# Designing a minibinder against an AbiEii/AbiGii family toxin

The target is a nucleotidyl transferase of the AbiEii/AbiGii toxin family, from Gammaproteobacteria. Its site combines a mostly helical stretch, residues 31 to 38, with strands and loops between residues 153 and 169.

Target sequence: MQKFDIKEWVNQNSEHRPFRQAVHTILTAIAGTPSLQTAMIMKGGVLLALSYRSPRYTSDIDFSTATKRPDFDLDDFQRKLEASLIDAVENLGYGLDCRIQRCKMKPSHDEATTPTLQISIGYAYKDQHNAYKRLLASRAITVISLDYSLNEPVEEIDIFELEGGNIIHTYSLVEMVAEKFRALLQQEVRKRARRQDIYDLHYVLSDHPLRDDSDTKARILKRLIEKSRIRDLSVHSDSMSNPEIRNRTALEYSKMAPEIEGDLPPFDEVYAMVEAFYRSLPWEKV

The starting binder, 63 residues long: DFYEEFFEEFERRFPKSELEKIDIQVLRKLEGNPKAFAKSLRAAMETSPRFKKAYEEMRRRRR

Predicted structure:
Amino acid sequence: MQKFDIKEWVNQNSEHRPFRQAVHTILTAIAGTPSLQTAMIMKGGVLLALSYRSPRYTSDIDFSTATKRPDFDLDDFQRKLEASLIDAVENLGYGLDCRIQRCKMKPSHDEATTPTLQISIGYAYKDQHNAYKRLLASRAITVISLDYSLNEPVEEIDIFELEGGNIIHTYSLVEMVAEKFRALLQQEVRKRARRQDIYDLHYVLSDHPLRDDSDTKARILKRLIEKSRIRDLSVHSDSMSNPEIRNRTALEYSKMAPEIEGDLPPFDEVYAMVEAFYRSLPWEKV
Amino acid sequence: DFYEEFFEEFERRFPKSELEKIDIQVLRKLEGNPKAFAKSLRAAMETSPRFKKAYEEMRRRRR
């Protein structure tokens, strides 16, 4: 499946257009600042929507960086993103302003293995007087949640192209599949994202030309093992046979139906296909 | 060919510790897109002064 042109994606859906215009603005801002563009690697639902044409609606935008918590300067990051957003708003001409409302590092202590910067980016049309005033006062009516994971090395990087030679660094297929398997296998707390992970794995692996490629499968397994090792998670060829994993993944799966444009495939078929792929990885070579 | 010389220099000969500071794999994916390649190359030079120096030296040798 060919990647979206970002303008095509924005114009495709009038209900989601303000959100999609805000995403376009945020991506343009990141691409326009070299230190942001090189450090921030997009993943998650927006990547699936843009690069894989996933029919699953998303409301967040997610990034990772290899930058370690002690090396991360939050004030410098925020200043750069704020300045870049102003430029991107002007350049795109949507009449939609985007402004950081809050930034919070979770957890707050320095010793976390997977710290996440949670950013709320408000957006409002400039001609919507009340909404725009609230945006400028950091009390925006509408926000996008941006999750930025630190200490997350990404070895396989793909790209998403914007206008004017601007690009966004993204997870590759290999990196994304490995990350979603790791998340699926490390279910400590029930979250909606985990049932979304089995759907997303099924979607990207269905009919993908590289699904049966032995080199691709070896690289997926390598990345899965490394991502799991960092999180102290042991993974094995039969890990998805664990009833605890399967049952947690199944929990409230049918509730995803409103998030999908089209039909939500039955859980049993989705899980069986993904588990078969997982078992088929070259476990004997590790 | 410029891309052949570039990647021979920087994938094969450039120190691995410095390669980790730039995303050489991204530049490979931009082969054939000169505008995006030039922008990404400039970003790499801004984030790695050692890479910038090495690139400028490579260009001088090729004149």

All structures here are computed, and the verdicts on binding come from those models rather than from measurement. Each round changes the reference, meaning the best design so far. The first reference is the starting binder, which has no reliably modelled position on the target.

## Q to Y at position 25, E to I at position 46

What happens when the binder's second and third helices each gain a hydrophobic residue? The pair is predicted to be deleterious. Neither design docks convincingly, so contacts cannot say why.

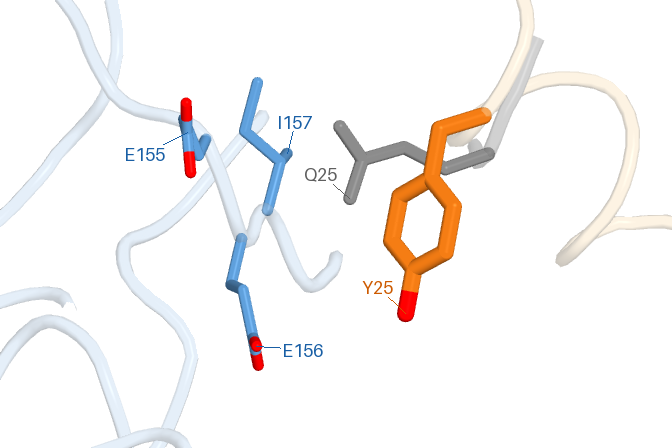
Q to Y at position 25 near target E155 and I157, with the old side chain gray, the new one orange and target residues blue. Only one of the repeated predictions is pictured each time, with dashes for its possible hydrogen bonds; some don't hold up in repeat predictions, and the text doesn't count them.

## D to Q at position 23, K to H at position 39

What if those helices each trade a charged residue for a polar one? This is predicted to stabilize the complex, and it becomes the reference. A credible binding mode appears: binder Q23 hydrogen-bonds to the backbone of target T38, while H39 bonds to the backbone of target G164 and rests against G165. Glycines leave their backbone accessible, which plausibly suits histidine's flat, polar ring. Neither change can be credited alone.

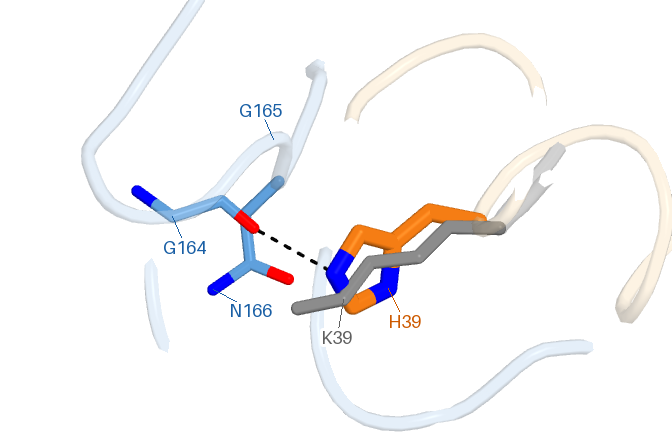
K to H at position 39 beside target G164, G165 and N166.

## Q to M at position 25, E to Q at position 46

How do methionine in the second helix and glutamine in the third fare? The variant is a poorer predicted binder, and its placement becomes uncertain. In the reference, Q25 hydrogen-bonds to the backbone of target E155 and I157, while E46 lies against target P34. Methionine cannot replace those amide bonds, a likely but unisolated cause.

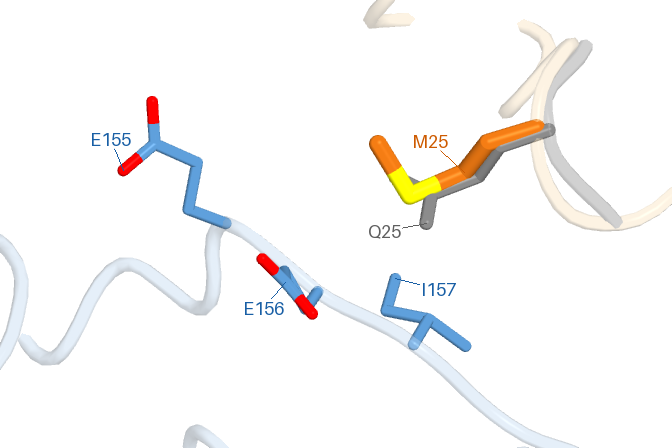
Q to M at position 25 beside target E155, E156 and I157.

## K to L at position 35, E to R at position 46

Can the third helix take a leucine and a charge reversal? Together they are predicted to be very harmful. Binder K35's contact with target G164 and E46's with target P34 give way to an unsettled model. Losing a lysine near the target's acidic loop may matter, though arginine could also be responsible.

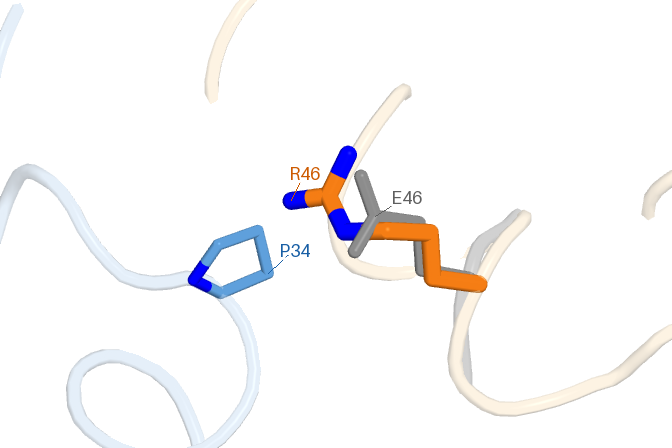
E to R at position 46 near target P34.

## A to I at position 43, E to D at position 46

What about a larger residue and a shorter acid in the third helix? The pair is predicted to destabilize the complex greatly, leaving no dependable docking. Both original residues touch target P34. Branched isoleucine may crowd it, and aspartate has less reach and supports helices less well than glutamate.

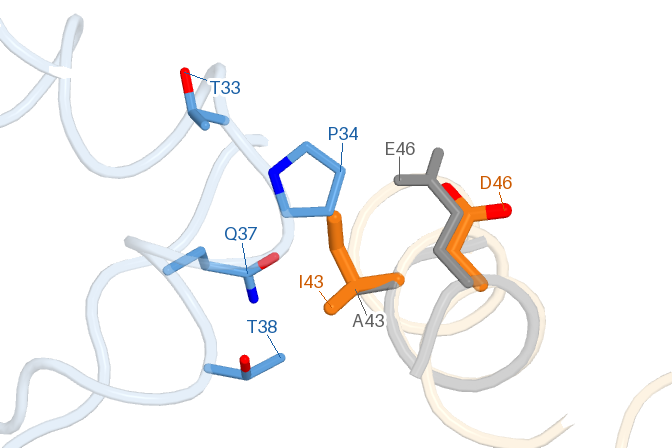
A to I at position 43 and E to D at position 46 near target P34, Q37 and T38.

## Q to R at position 23, E to K at position 46

What does positive charge on both helices do? This design is expected to be a much weaker binder. With its position unresolved, Q23's bond to the target T38 backbone and E46's contact with target P34 are no longer supported. Neither involves a charged partner, so the contacts suggest little reward for added charge.

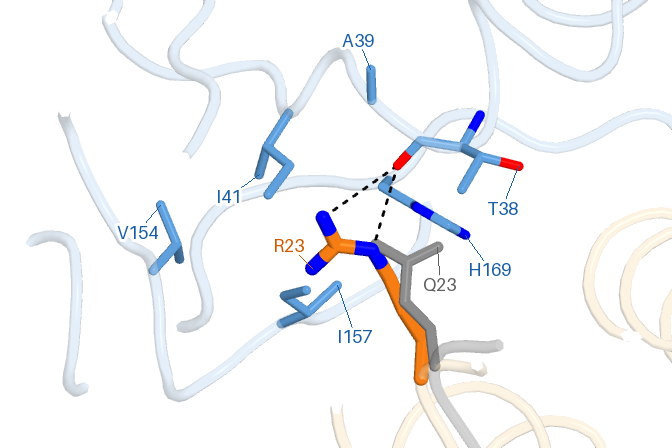
Q to R at position 23 near target T38, I157 and H169.

## A to E at position 36, E to A at position 46

Can a glutamate move along the third helix? The exchange is predicted to be strongly deleterious, and the model loses its defined arrangement. Binder E46 meets target P34, while A36 sits against target G165. A glutamate there may be too large, and would bring negative charge near target E161.

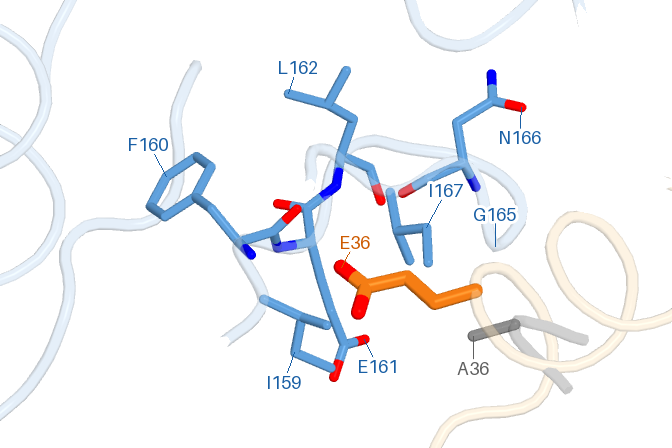
A to E at position 36 near target E161, G165 and N166.

## A to H at position 43

How does a lone histidine substitution in the third helix fare? It is predicted to be very harmful. Alanine fits against target P34, whereas the histidine variant cannot be placed with confidence. In this reference, the ring may lack room.

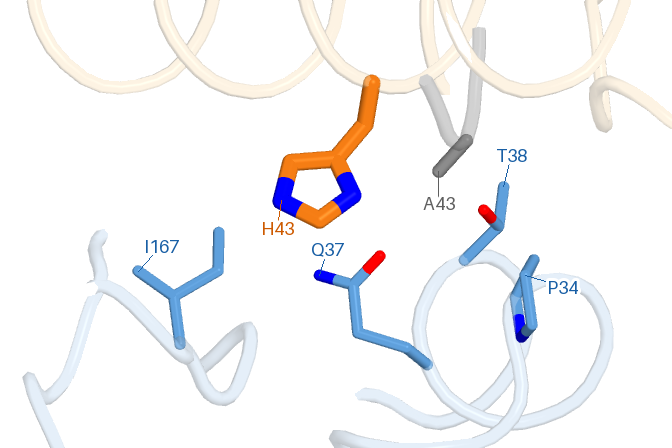
A to H at position 43 near target P34, Q37 and T38.

## L to F at position 30

Would an aromatic residue suit the second helix? The result is a far poorer predicted binder, without a trustworthy docking. Binder L30 nestles against target I159 and I167. Phenylalanine is also hydrophobic, so its rigid, larger shape is the likelier problem.

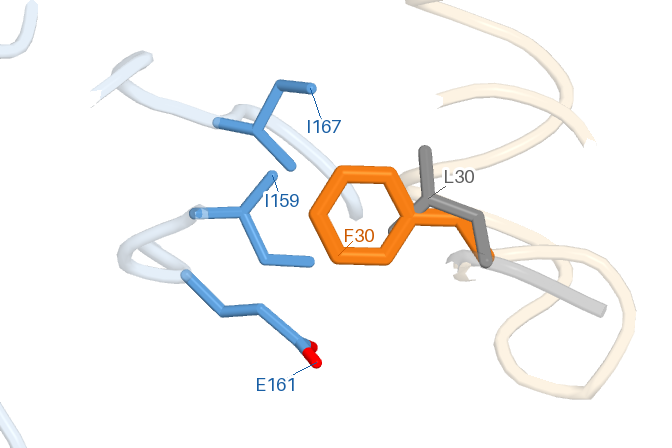
L to F at position 30 near target I159 and I167.

## E to A at position 46

What if this third-helix glutamate is simply trimmed? The change is predicted to be neutral, and the reference stays. Alanine only grazes target P34, and binder L30 loses contact with target I167. The glutamate thus seems dispensable, which points to E36 as the main liability in the earlier pair containing A46.

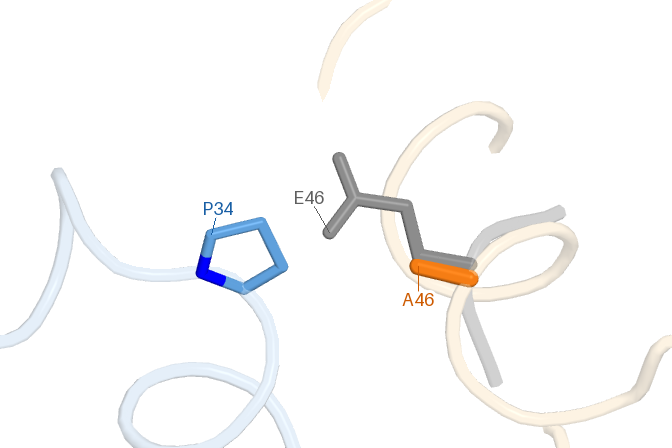
E to A at position 46 near target P34.

## H to N at position 39, A to H at position 43

What if the third helix's histidine moves one turn along? This is predicted to be harmless but no gain, so it is not kept. N39 gives up histidine's hold on target G164 and G165, and H43 meets target T38 instead of P34. Binder N33 and K35 gain hydrogen bonds to target G165 and N166, respectively, while Q25, K35 and A36 lose packing contacts. This rearrangement may explain why H43 is now tolerated.

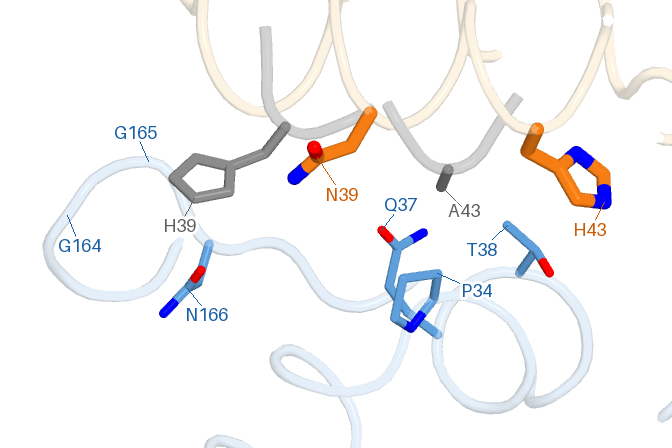
H to N at position 39 and A to H at position 43, with target P34, T38, G164 and G165.

## K to Q at position 35, A to D at position 36

How does the third helix respond to losing a base and gaining an acid? The pair is predicted to destabilize the complex severely. The original residues lie against target G164 and G165, but the variant finds no clear placement. As with E36, repulsion from the acidic loop is plausible, although losing K35 may contribute.

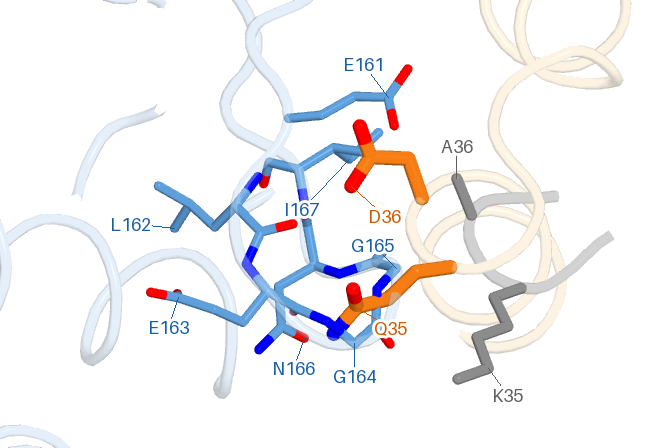
K to Q at position 35 and A to D at position 36 near target E161, E163, G164 and G165.

## K to Y at position 29, N to E at position 33

What follows from changing the second helix and the loop after it? A much weaker binder is expected, with an uncertain binding mode. Binder K29 contacts target D158, and N33 hydrogen-bonds to target E161. The changes remove a positive charge beside one acid and put a negative charge beside another, both probably unfavorable.

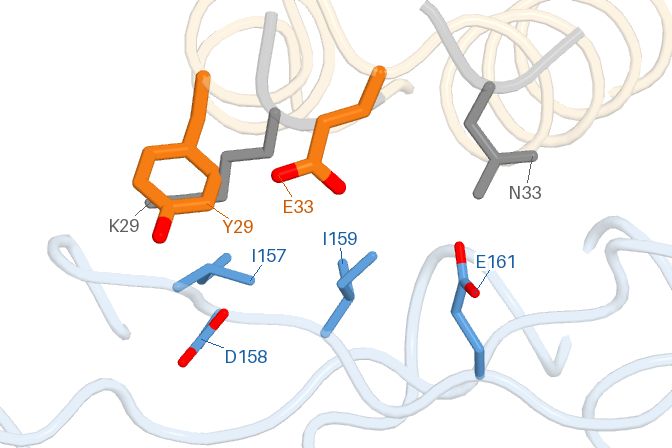
K to Y at position 29 and N to E at position 33 near target D158 and E161.

## E to I at position 46, T to S at position 47

Do isoleucine and serine suit these third-helix neighbors? They are predicted to be strongly deleterious, and docking becomes unreliable. Binder E46 touches target P34, and T47 only brushes target T38. These modest contacts do not explain so large a loss.

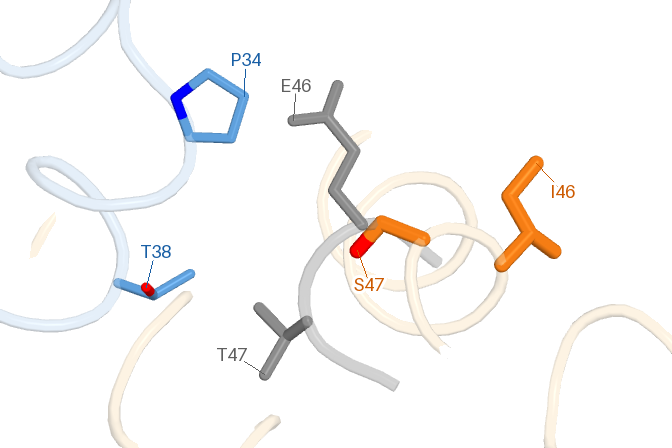
E to I at position 46 and T to S at position 47 near target P34 and T38.

## V to K at position 26

Can the middle of the second helix carry a lysine? The change is predicted to be very harmful, leaving the complex ill-defined. Binder V26 fits against target I157 and H169, where lysine probably pushes a long, charged side chain into a largely nonpolar contact.

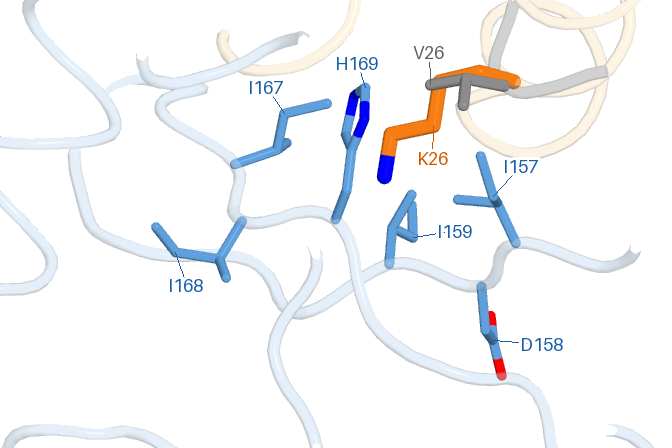
V to K at position 26 near target I157, I159 and H169.

## L to Q at position 19

What does a polar residue early in the second helix do? It is predicted to be highly beneficial and becomes the reference. Neither residue consistently touches the target. Elsewhere, binder I22 gains contact with target I157 and T47 with target P34, while Q23 loses its bond to target T38. The effect seems indirect, perhaps through a shift in how the helices sit.

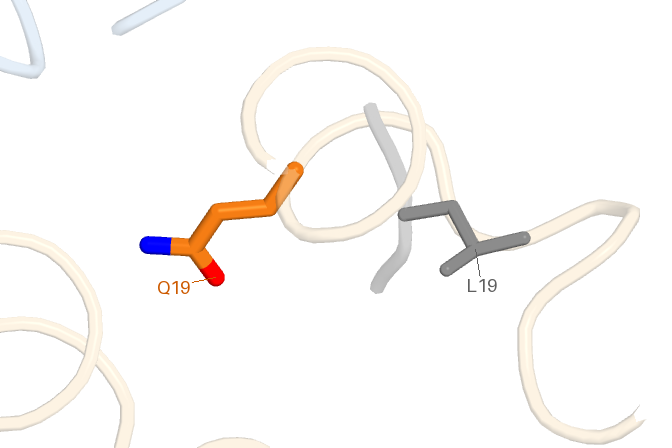
L to Q at position 19, with no target residue close enough to draw.

## V to A at position 26, A to H at position 43

What if the second helix loses bulk while the third gains it? The variant is a better predicted binder, and both changes are kept. Binder A26 retains contact with target H169 but gives up valine's contacts with I157 and I159. H43 keeps alanine's contact with target P34, and also packs against and hydrogen-bonds to target Q37. Since H43 alone fared badly earlier, A26 or Q19 may let the binder accommodate it.

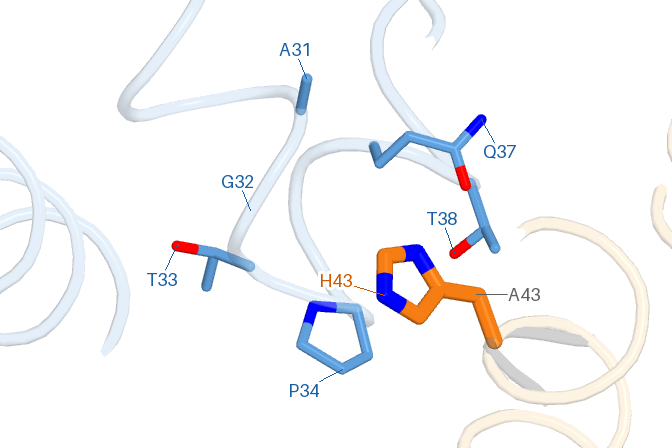
A to H at position 43 beside target P34, Q37 and T38.

## The resulting design

The best design overall carries Q19, Q23, A26, H39 and H43. It has a confidently modelled interface and is a far better predicted binder than the start.

Its sequence: DFYEEFFEEFERRFPKSEQEKIQIQALRKLEGNPKAFAHSLRHAMETSPRFKKAYEEMRRRRR

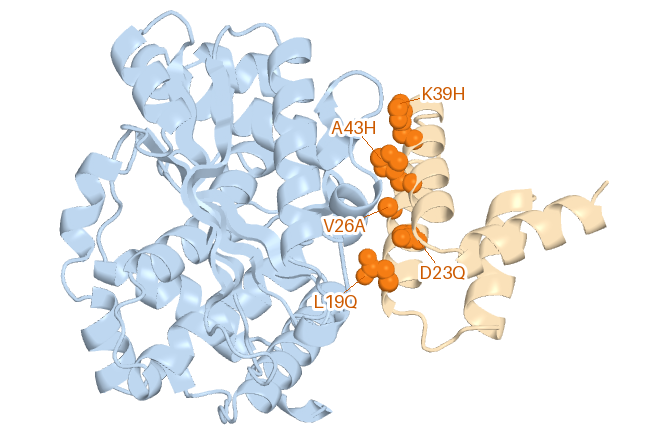
The final complex, with the target pale blue, the binder pale orange and side chains that differ from the start as orange spheres.

## What this target wants

Along the target's strands, the predictions favor compact nonpolar residues: binder I22 against I157, A26 against H169 and L30 against I167. They also favor polar partners, with binder Q25 bonding to the backbone of E155 and I157, K29 beside D158, and N33 bonding to E161.

At the target's glycine loop, they favor binder K35, a small A36, and H39 reaching the backbone, though N39 is tolerated alongside H43. Binder H43, E46 and T47 cover target P34, with H43 also bonding to Q37, and position 46 accepts alanine. Away from the interface, glutamine is favored over leucine at binder position 19.

The predictions argue against lysine at binder position 26, phenylalanine at 30 and, on evidence from paired changes, acids at 33 or 36. Histidine at 43 depends on its setting, so it is best judged together with the changes around it.